A binder for this site must cover exposed aromatic and aliphatic side chains while also satisfying the glutamates, amides and histidines scattered among them. Burying a greasy surface is generally favorable, but burying a polar group without a partner has a cost. The target is an acetyltransferase from Enterobacterales, and the binder is a 69-residue minibinder with an N-terminal loop and three helices.

Target sequence: MIRLSSPADTPAIMLLWLKSTLAAHPFIEESYWYESAAMVREEFLPKAVTWVSCDAAGEIEGFISVLNKQFIGALFIKETLYGQGVAQRLMQQAKESFPLLLFEVYQQNHRAVAFYRKEGFLVVNETVHPGTSLPTWVLRWQKPFAS

Starting binder: QFFFFNANGGLDFQMLASVMVRHYRPQGLSEEIERLHREATRLYREGSPEAQRRYIRVIRRLFRELASL

Co-folded model of the target and the binder:
């Protein structure tokens, strides 16, 4: 089930984000994660529009967050659910709500690039990530005009 | 350096901030936002434990400004 998040969802969203982030980045500095978590909880989530995907038990299995009504800040799905349409359904909610969506992705993130291209995003810029020096694409989806 | 990754990687604050700054710059972007973005970028590249803590403070201020646009 896809629905808008509420404040009660914040702990579960934070756990999903943290679990995935820790799995992808072995622990380095504990304070960094605490401060990052505070920023996500206190600055990002309150100002973003977030939809959650819930399983039959009501557990959050993924979410999409959009800042300033057009910037996808997060699209996160449990890895065990890849390929089951969860990301597509979350993206559909964002597309129904906003006429323009922007996202930046590493070019080497082939799964994400394939997903966004299938979802009708087009490359509108090529950049280099300042921290990793890896190449990125800026991707844009624009709601079709009736004509 | 840890990155927050959209689509199965979480939030990439540096990447998100950069796409937003680039989008708003043609419309006129305050010098404070440009300064914060440059500082965040410098700290992100430095990557020491001290730089990581300062980065979070700087990027938090930057998003506070960007979210108001």
């Amino acid at each position: 089930m896809i629905r808008l998040s509420s404040p009660a969802d914040t702990p579960a969203i934070m756990l999903l984000w943290l679990k995935s982030t820790l799995a992808a980045h072995p622990f380095i500095e504990e304070s960094y994660w605490y401060e990052s978590a505070a920023m996500v909880r206190e600055e990002f989530l309150p100002k973003a529009v977030t939809w959650v995907s819930c399983d039959a038990a009501g557990e959050i299995e993924g979410f999409i967050s959009v800042l300033n009504k057009q910037f996808i800040g997060a699209l996160f799905i449990k890895e065990t659910l890849y390929g089951q349409g969860v990301a597509q359904r979350l993206m559909q909610q964002a597309k129904e709500s906003f006429p323009l969506l922007l996202f930046e992705v590493y070019q080497q993130n082939h799964r994400a690039v394939a997903f966004y291209r299938k979802e009708g995003f087009l490359v509108v810029n090529e950049t280099v990530h300042p921290g990793t020096s890896l190449p990125t694409w800026v991707l844009r989806w624009q709601k079709p005009f009736a004509s | 350096q840890f990155f927050f990754f959209n689509a199965n990687g979480g939030l990439d604050f540096q990447m998100l901030a950069s796409v937003m700054v680039r989008h708003y710059r043609p419309q006129g972007l305050s010098e404070e936002i440009e300064r914060l973005h440059r500082e965040a970028t410098r700290l992100y590249r430095e990557g020491s434990p001290e730089a990581q803590r300062r980065y979070i403070r700087v990027i938090r201020r930057l998003f506070r400004e960007l979210a108001s646009l």

All structures here are computed, and each verdict rests on a prediction of the interface rather than a measured affinity. Each step mutates the working design, meaning the best variant so far, and is compared with it.

## Step 1: F2N+N8P

In the binder's loop, Phe2 has no stable partner and Asn8 grazes target Ser20. Mutating both is predicted neither to help nor to hurt binding. The pose shifts, Asn2 hydrogen-bonds to target Tyr82, and Pro8 makes no lasting contact. An exposed hydrogen bond may do little more than replace one to water. Neither mutation is kept.

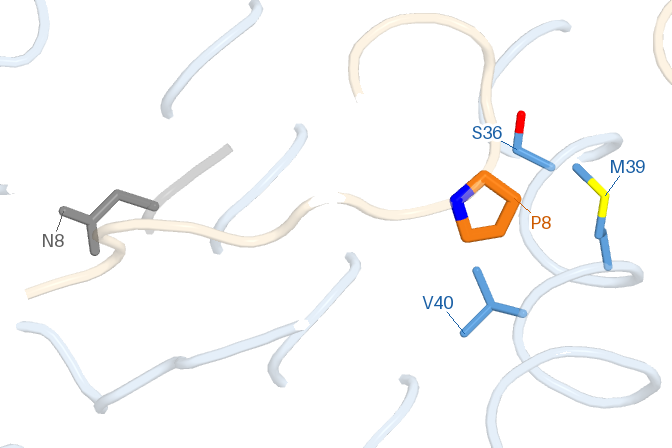
N8P near target Ser36, Met39 and Val40, with the old binder overlaid on the new pose, the old side chain gray, the new one orange and target residues blue. The close-ups each come from a single predicted structure, whose polar contacts are dashed; only those that persist from model to model count as bonds in the text.

## Step 2: V19H

Val19, on binder helix 1, only just reaches target Phe71, Glu104 and Val138. With V19H, predicted affinity rises, and this becomes the working design.

His19 packs against those residues and against target Leu102 and Phe103, while the pose shifts and binder Leu16 leaves target Phe44. A longer, polar side chain probably suits this strand surface, where a carboxylate lies among hydrophobic groups.

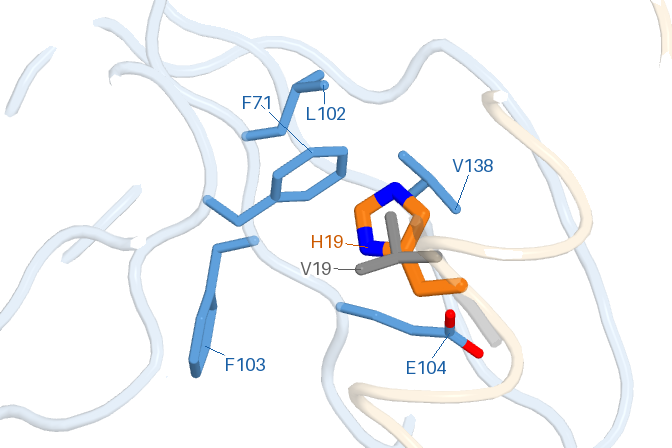
V19H with target Phe71, Leu102, Phe103, Glu104 and Val138.

## Step 3: G10Q+A67Y

Binder Gly10, in the loop, brushes target Phe76, and Ala67, on helix 3, rests against target Lys47. The two mutations do essentially nothing to modelled binding and are set aside. Gln10 hydrogen-bonds to target His25, and Tyr67 covers target Glu43, Lys47 and Leu67. However, binder Met20 and Phe63 lose their hold on that leucine, which may cancel the gain.

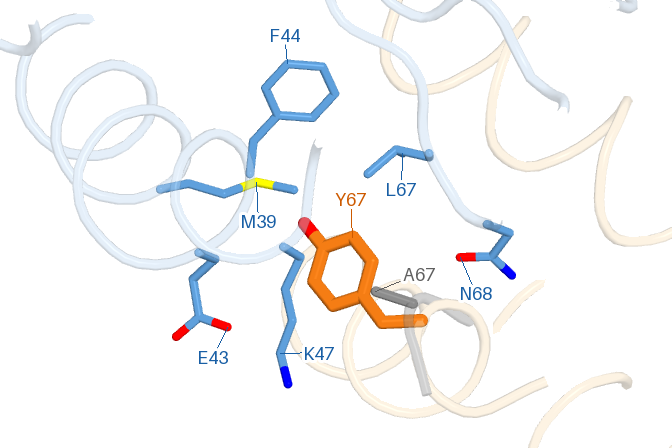
A67Y with target Glu43, Lys47, Leu67 and their neighbors.

## Step 4: Q14L+I56L

Gln14 on binder helix 1 lies against target His129 and Pro130, while Ile56 on helix 3 meets target Tyr32 and Ser36. Predicted affinity improves after the double mutation, and both leucines are carried forward.

Leu14 keeps the same partners, and Leu56 adds target Glu35. Elsewhere, binder Phe13, Tyr44 and Arg45 gain target Phe44, Thr132 and Gly131, respectively, though Met20 loses target Leu67. The helices may seat better overall, but the credit cannot be divided between the mutations.

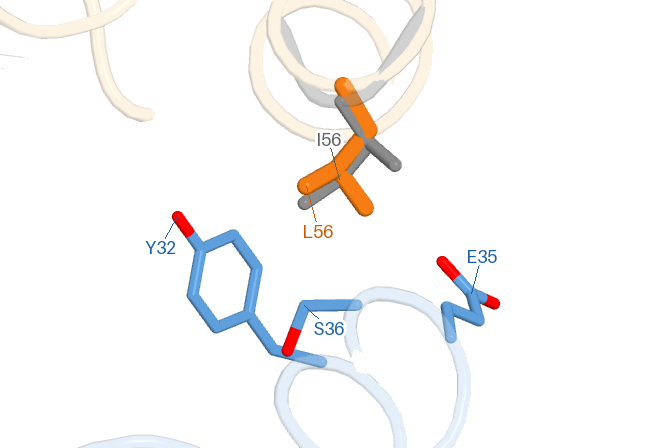
I56L with target Tyr32, Glu35 and Ser36.

## Step 5: D12E+Y24L

Asp12, just before binder helix 1, hydrogen-bonds to target His129. Tyr24, on that helix, hydrogen-bonds to target Asn68 and leans on target Phe71. D12E+Y24L makes for a far worse predicted binder and is dropped.

In the shifted pose, Glu12 has no consistent partner, Leu24 scarcely reaches Phe71, and binder His23 loses its bond to target Gln70. Preserving charge or hydrophobicity apparently cannot replace well-placed hydrogen bonds, although either mutation could be responsible.

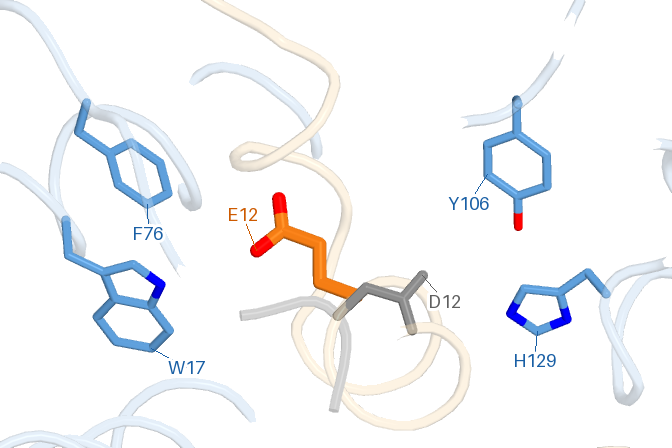
D12E with target Trp17, Phe76, Tyr106 and His129.

## Step 6: A7E+D12L

Binder Ala7 sits loosely by target Phe103 and Asn109, and Asp12 holds target His129. The computed verdict on mutating both is weaker binding, so the working design stands.

Glu7 takes over the histidine and Leu12 finds target Trp17, but the pose moves and binder Leu11 loses target Trp17, Val40 and Phe44. One reading, consistent with step 5, is that Asp12 helps position its hydrophobic neighbors.

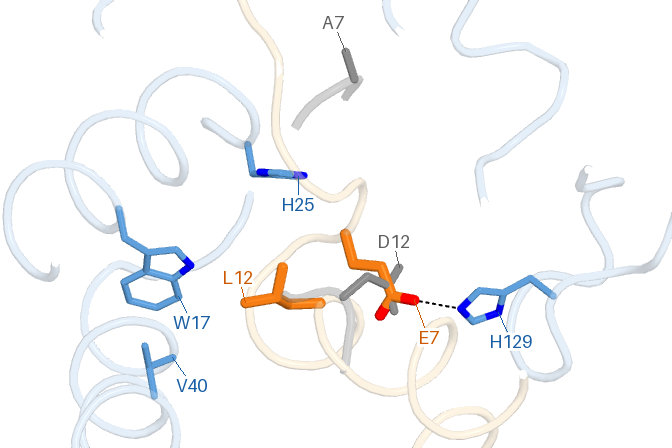
A7E+D12L, overlaid in the new pose, with target Trp17, His25, Val40 and His129.

## Step 7: A7T

Binder Ala7, with its faint contacts to target Phe103 and Asn109, now changes alone. A7T neither helps nor hurts predicted binding and is not kept. Thr7 merely skims target Tyr106, so one marginal contact seems to replace another.

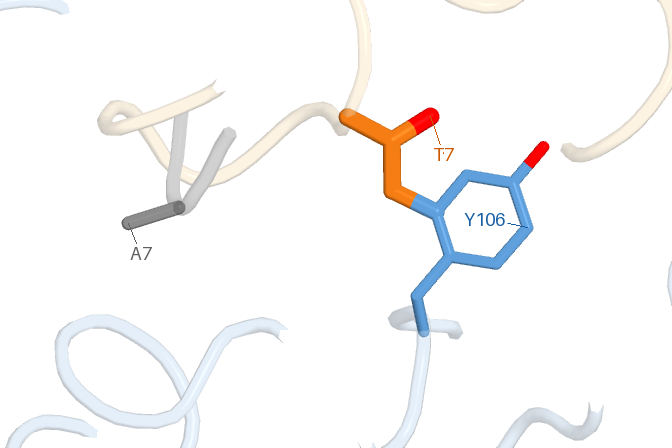
A7T, overlaid in the new pose, with target Tyr106.

## Step 8: L14T+R60Y

Binder Leu14 covers target His129 and Pro130. Arg60, on helix 3, lies along target Met39 and forms salt bridges with target Glu42 and Glu43. When both are mutated, expected affinity falls, and the pair is discarded.

The pose shifts, but Thr14 retains the leucine's partners. Tyr60 keeps Met39 and hydrogen-bonds to Glu43, yet a neutral phenol cannot form salt bridges. Lost charge pairing is a plausible cause, though the smaller residue at position 14 may contribute.

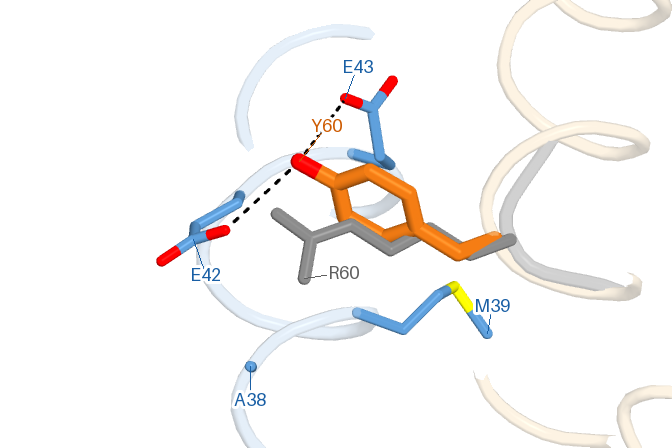
R60Y with target Ala38, Met39, Glu42 and Glu43.

## Step 9: F2Y+N8L

In the working design's loop, Phe2 grazes target Asn109, and Asn8 grazes target Leu75 and Tyr82. This variant has essentially no effect on computed binding and is left behind. Tyr2 finds no regular partner, while Leu8 nestles against target Leu75 and Phe115 and makes a backbone hydrogen bond to target Tyr116. Binder Tyr44 and Arg45 lose packing on target His129 and Gly131, perhaps offsetting this.

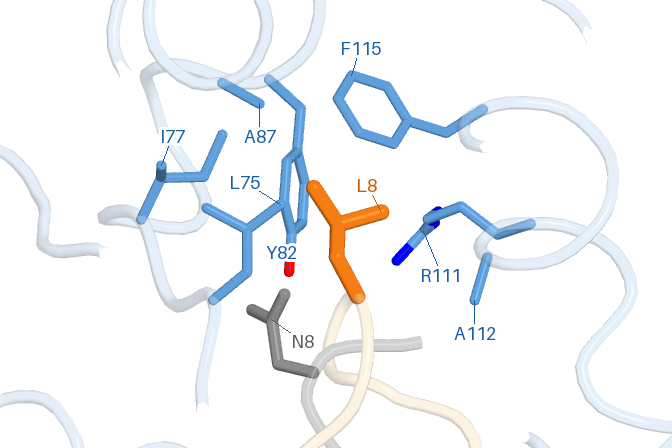
N8L with target Leu75, Tyr82, Phe115 and nearby residues.

## Step 10: N6S+H23M

Binder Asn6 lightly contacts target Ala24, and His23, on helix 1, hydrogen-bonds to target Gln70 while touching target Phe71. Predicted affinity is unchanged after these mutations, as is the working design. Ser6 brushes target Thr21, His25 and Phe76. Met23 gives up the hydrogen bond but stays on Phe71, suggesting that the bond is dispensable.

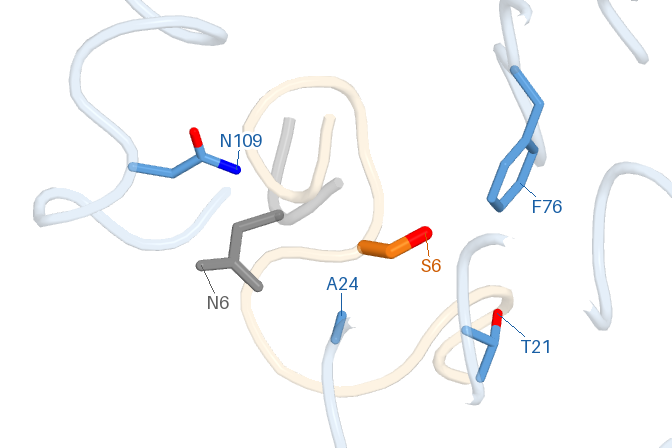
N6S with target Thr21, Ala24, Phe76 and Asn109.

## Step 11: A7H+I59W

Binder Ala7 is hardly engaged, whereas Ile59, on helix 3, presses on target Met39. A7H+I59W makes for an equivalent binder in the prediction and is not adopted. His7 has no stable contact, and Trp59 meets the same methionine, which binder Leu56 gains and Phe63 loses. The added bulk seems only to redistribute packing.

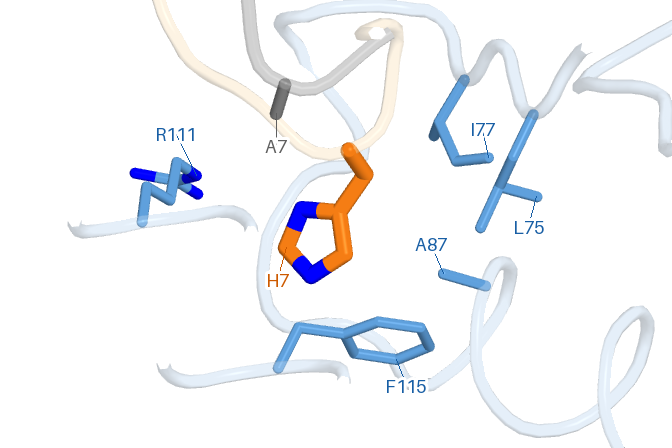
A7H, overlaid in the new pose, with target Leu75, Ile77, Ala87, Arg111 and Phe115.

## Step 12: F3R+A7L

Binder Phe3 skims target Tyr82 and Asn109, and Ala7 skims target Phe103 and Asn109. The modelled verdict is steady binding, so neither mutation stays. Arg3 is unengaged, but Leu7 pairs its backbone with target Leu75 and packs against it and target Ala112 and Phe115. Binder Leu56 loses target Ser36. These contacts do not clearly explain the lack of benefit.

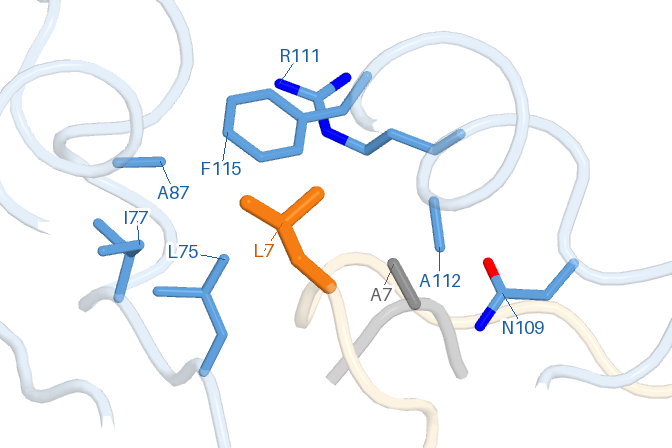
A7L with target Leu75, Ala112, Phe115 and surrounding residues.

## Step 13: H19Q

Binder His19 spans target Phe71, Leu102, Phe103, Glu104 and Val138. Replacing it with glutamine is predicted neither to help nor to hurt, and histidine remains. Gln19 retains only Phe71, while binder Asn6 gains target Phe76. The ring's broad packing thus appears optional. Reach and polarity, which both residues have over valine, may matter more.

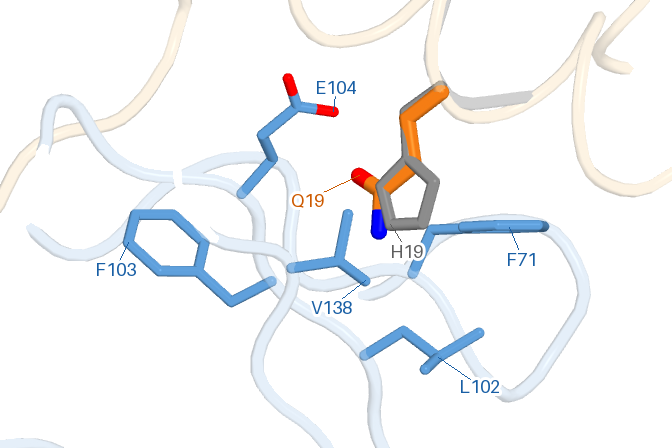
H19Q with target Phe71, Leu102, Phe103, Glu104 and Val138.

## Step 14: M15A+H19A

Binder Met15 stretches across target Glu104, Val105, Tyr106 and His129, a helical turn from His19 and its patch around target Phe71. With both cut back to alanine, predicted affinity falls, and the variant is dropped. The methyl groups make only glancing contacts, and the pose shifts. Helix 1 probably loses its grip on the target strands, but this pair cannot show which mutation matters.

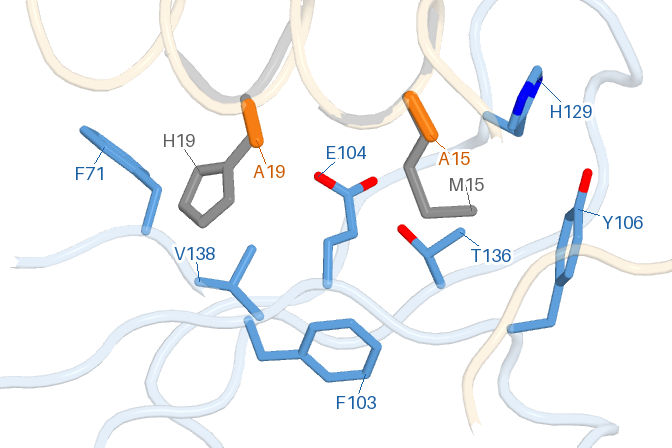
M15A+H19A with target Phe71, Glu104, Tyr106, His129 and their neighbors.

## Step 15: F4L+N8M

Binder Phe4 lies against target Arg111, and Asn8 is at the fringe of target Leu75 and Tyr82. The mutations do next to nothing to expected binding and are not retained. Leu4 only brushes target Ala24 and His25, while Met8 settles on target Leu75, Arg111 and Phe115. The loop may simply trade one foothold for another.

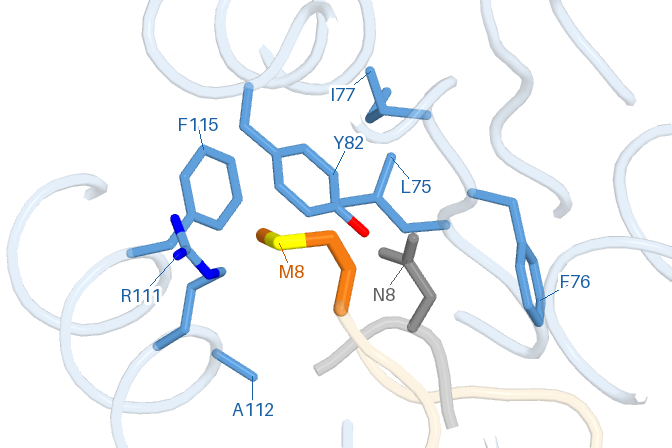
N8M with target Leu75, Arg111, Phe115 and adjacent residues.

## Step 16: M15A

Binder Met15, which covers target Glu104, Val105, Tyr106 and His129, is now mutated alone. Computed affinity is reduced, so methionine stays.

Ala15 hardly reaches Glu104 and His129, the pose shifts, and binder Phe13 leaves target Phe44. The long, flexible methionine likely fills space that a methyl group cannot. This mutation could account for step 14, leaving the effect of H19A unresolved.

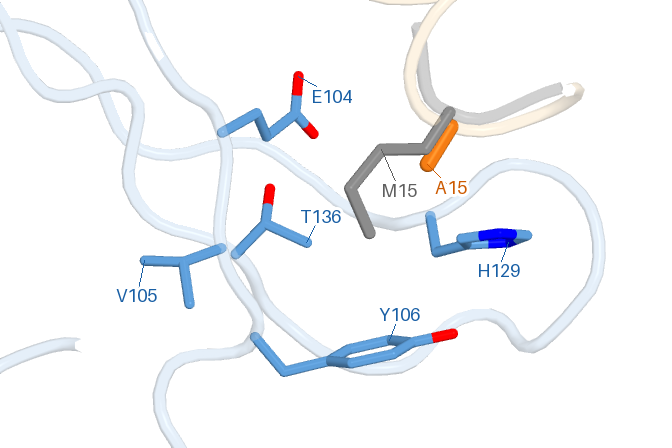
M15A with target Glu104, Val105, Tyr106, His129 and Thr136.

## Step 17: Y24L

Binder Tyr24 hydrogen-bonds to target Asn68 and rests on target Phe71. By itself, Y24L makes for a worse predicted binder and is rejected.

Leu24 holds neither partner, presumably because it lacks the reach and hydroxyl of tyrosine. Binder His23 gains target Leu102 without making up the difference. The loss is smaller than in step 5, which suggests that D12E added harm there.

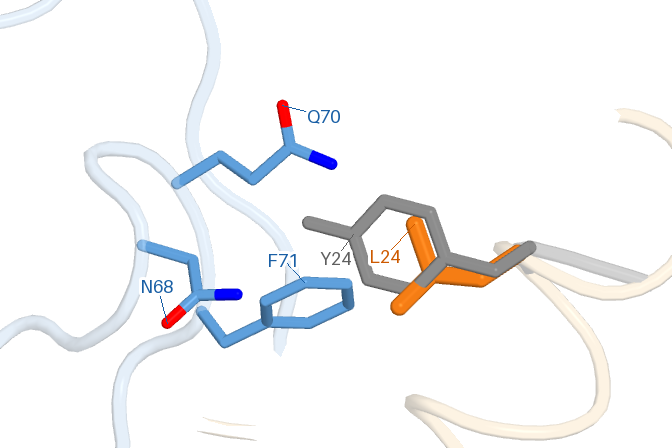
Y24L with target Asn68, Gln70 and Phe71.

## Step 18: F5R+T41I

Phe5 in the binder's loop contacts target Ala24 and Glu79, and Thr41 on helix 2 sits on target Pro130. The predicted verdict is improved binding, and both mutations enter the working design.

Arg5 makes a backbone hydrogen bond to target Arg111, and Ile41 stays on the proline. Binder Asn6, Ala7 and Asn8 gain target Tyr82, Phe115 and Ser20, respectively, while Tyr44 and Leu56 lose some packing. A reseated loop, a more hydrophobic partner for the proline, or both could explain the gain.

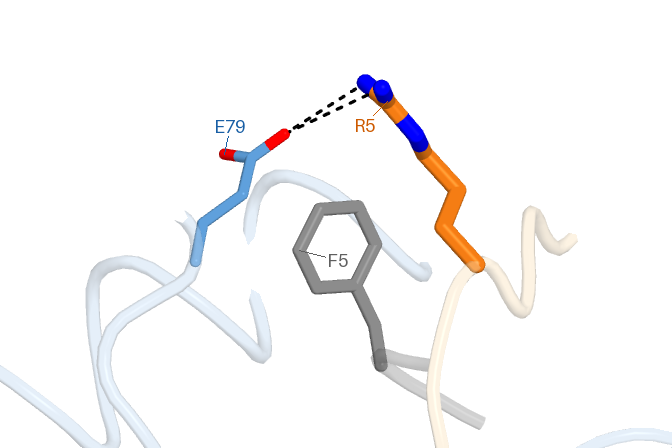
F5R, overlaid in the new pose, with target Glu79.

## What the target asks of a binder

The best design overall carries F5R+Q14L+V19H+T41I+I56L. It is predicted to bind far better than the start, with a confidently modelled interface.

Final binder: QFFFRNANGGLDFLMLASHMVRHYRPQGLSEEIERLHREAIRLYREGSPEAQRRYLRVIRRLFRELASL

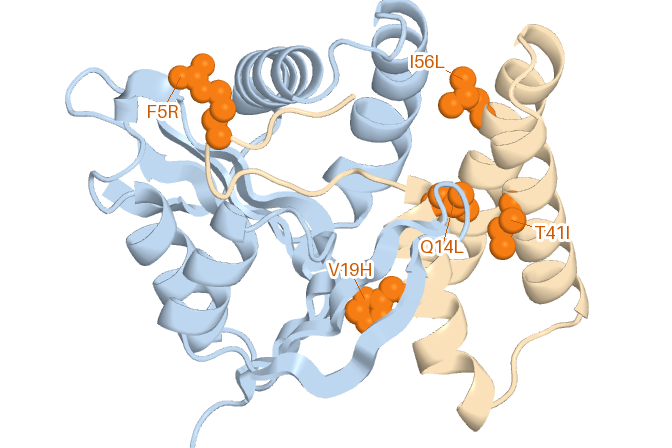
The final complex, with the target pale blue, the binder pale orange and the side chains that differ from the start as orange spheres.

The predictions most clearly favor side chains on binder helix 1 that reach the target's strands and the adjoining loop. Position 15 prefers a long hydrophobic residue such as methionine. Position 19 does well with histidine or glutamine against target Phe71, and position 24 favors tyrosine, which both touches that ring and bonds to target Asn68.

Evidence from paired mutations is less direct. It supports binder Asp12 beside target His129, Arg60 opposite target Glu42 and Glu43, and aliphatic residues at positions 14 and 41 around target Pro130, alongside Leu56 and Arg5. Binder Leu11, Phe13 and Phe63 cover the hydrophobic surface around target Phe44 in the model, although none is tested by mutation.

The predictions argue against truncating position 15 or putting leucine at 24, and they counsel caution in replacing Asp12 or removing the charge at 60. They show no clear reward for variants with larger hydrophobic residues at loop positions 7 and 8, even when those residues make new contacts.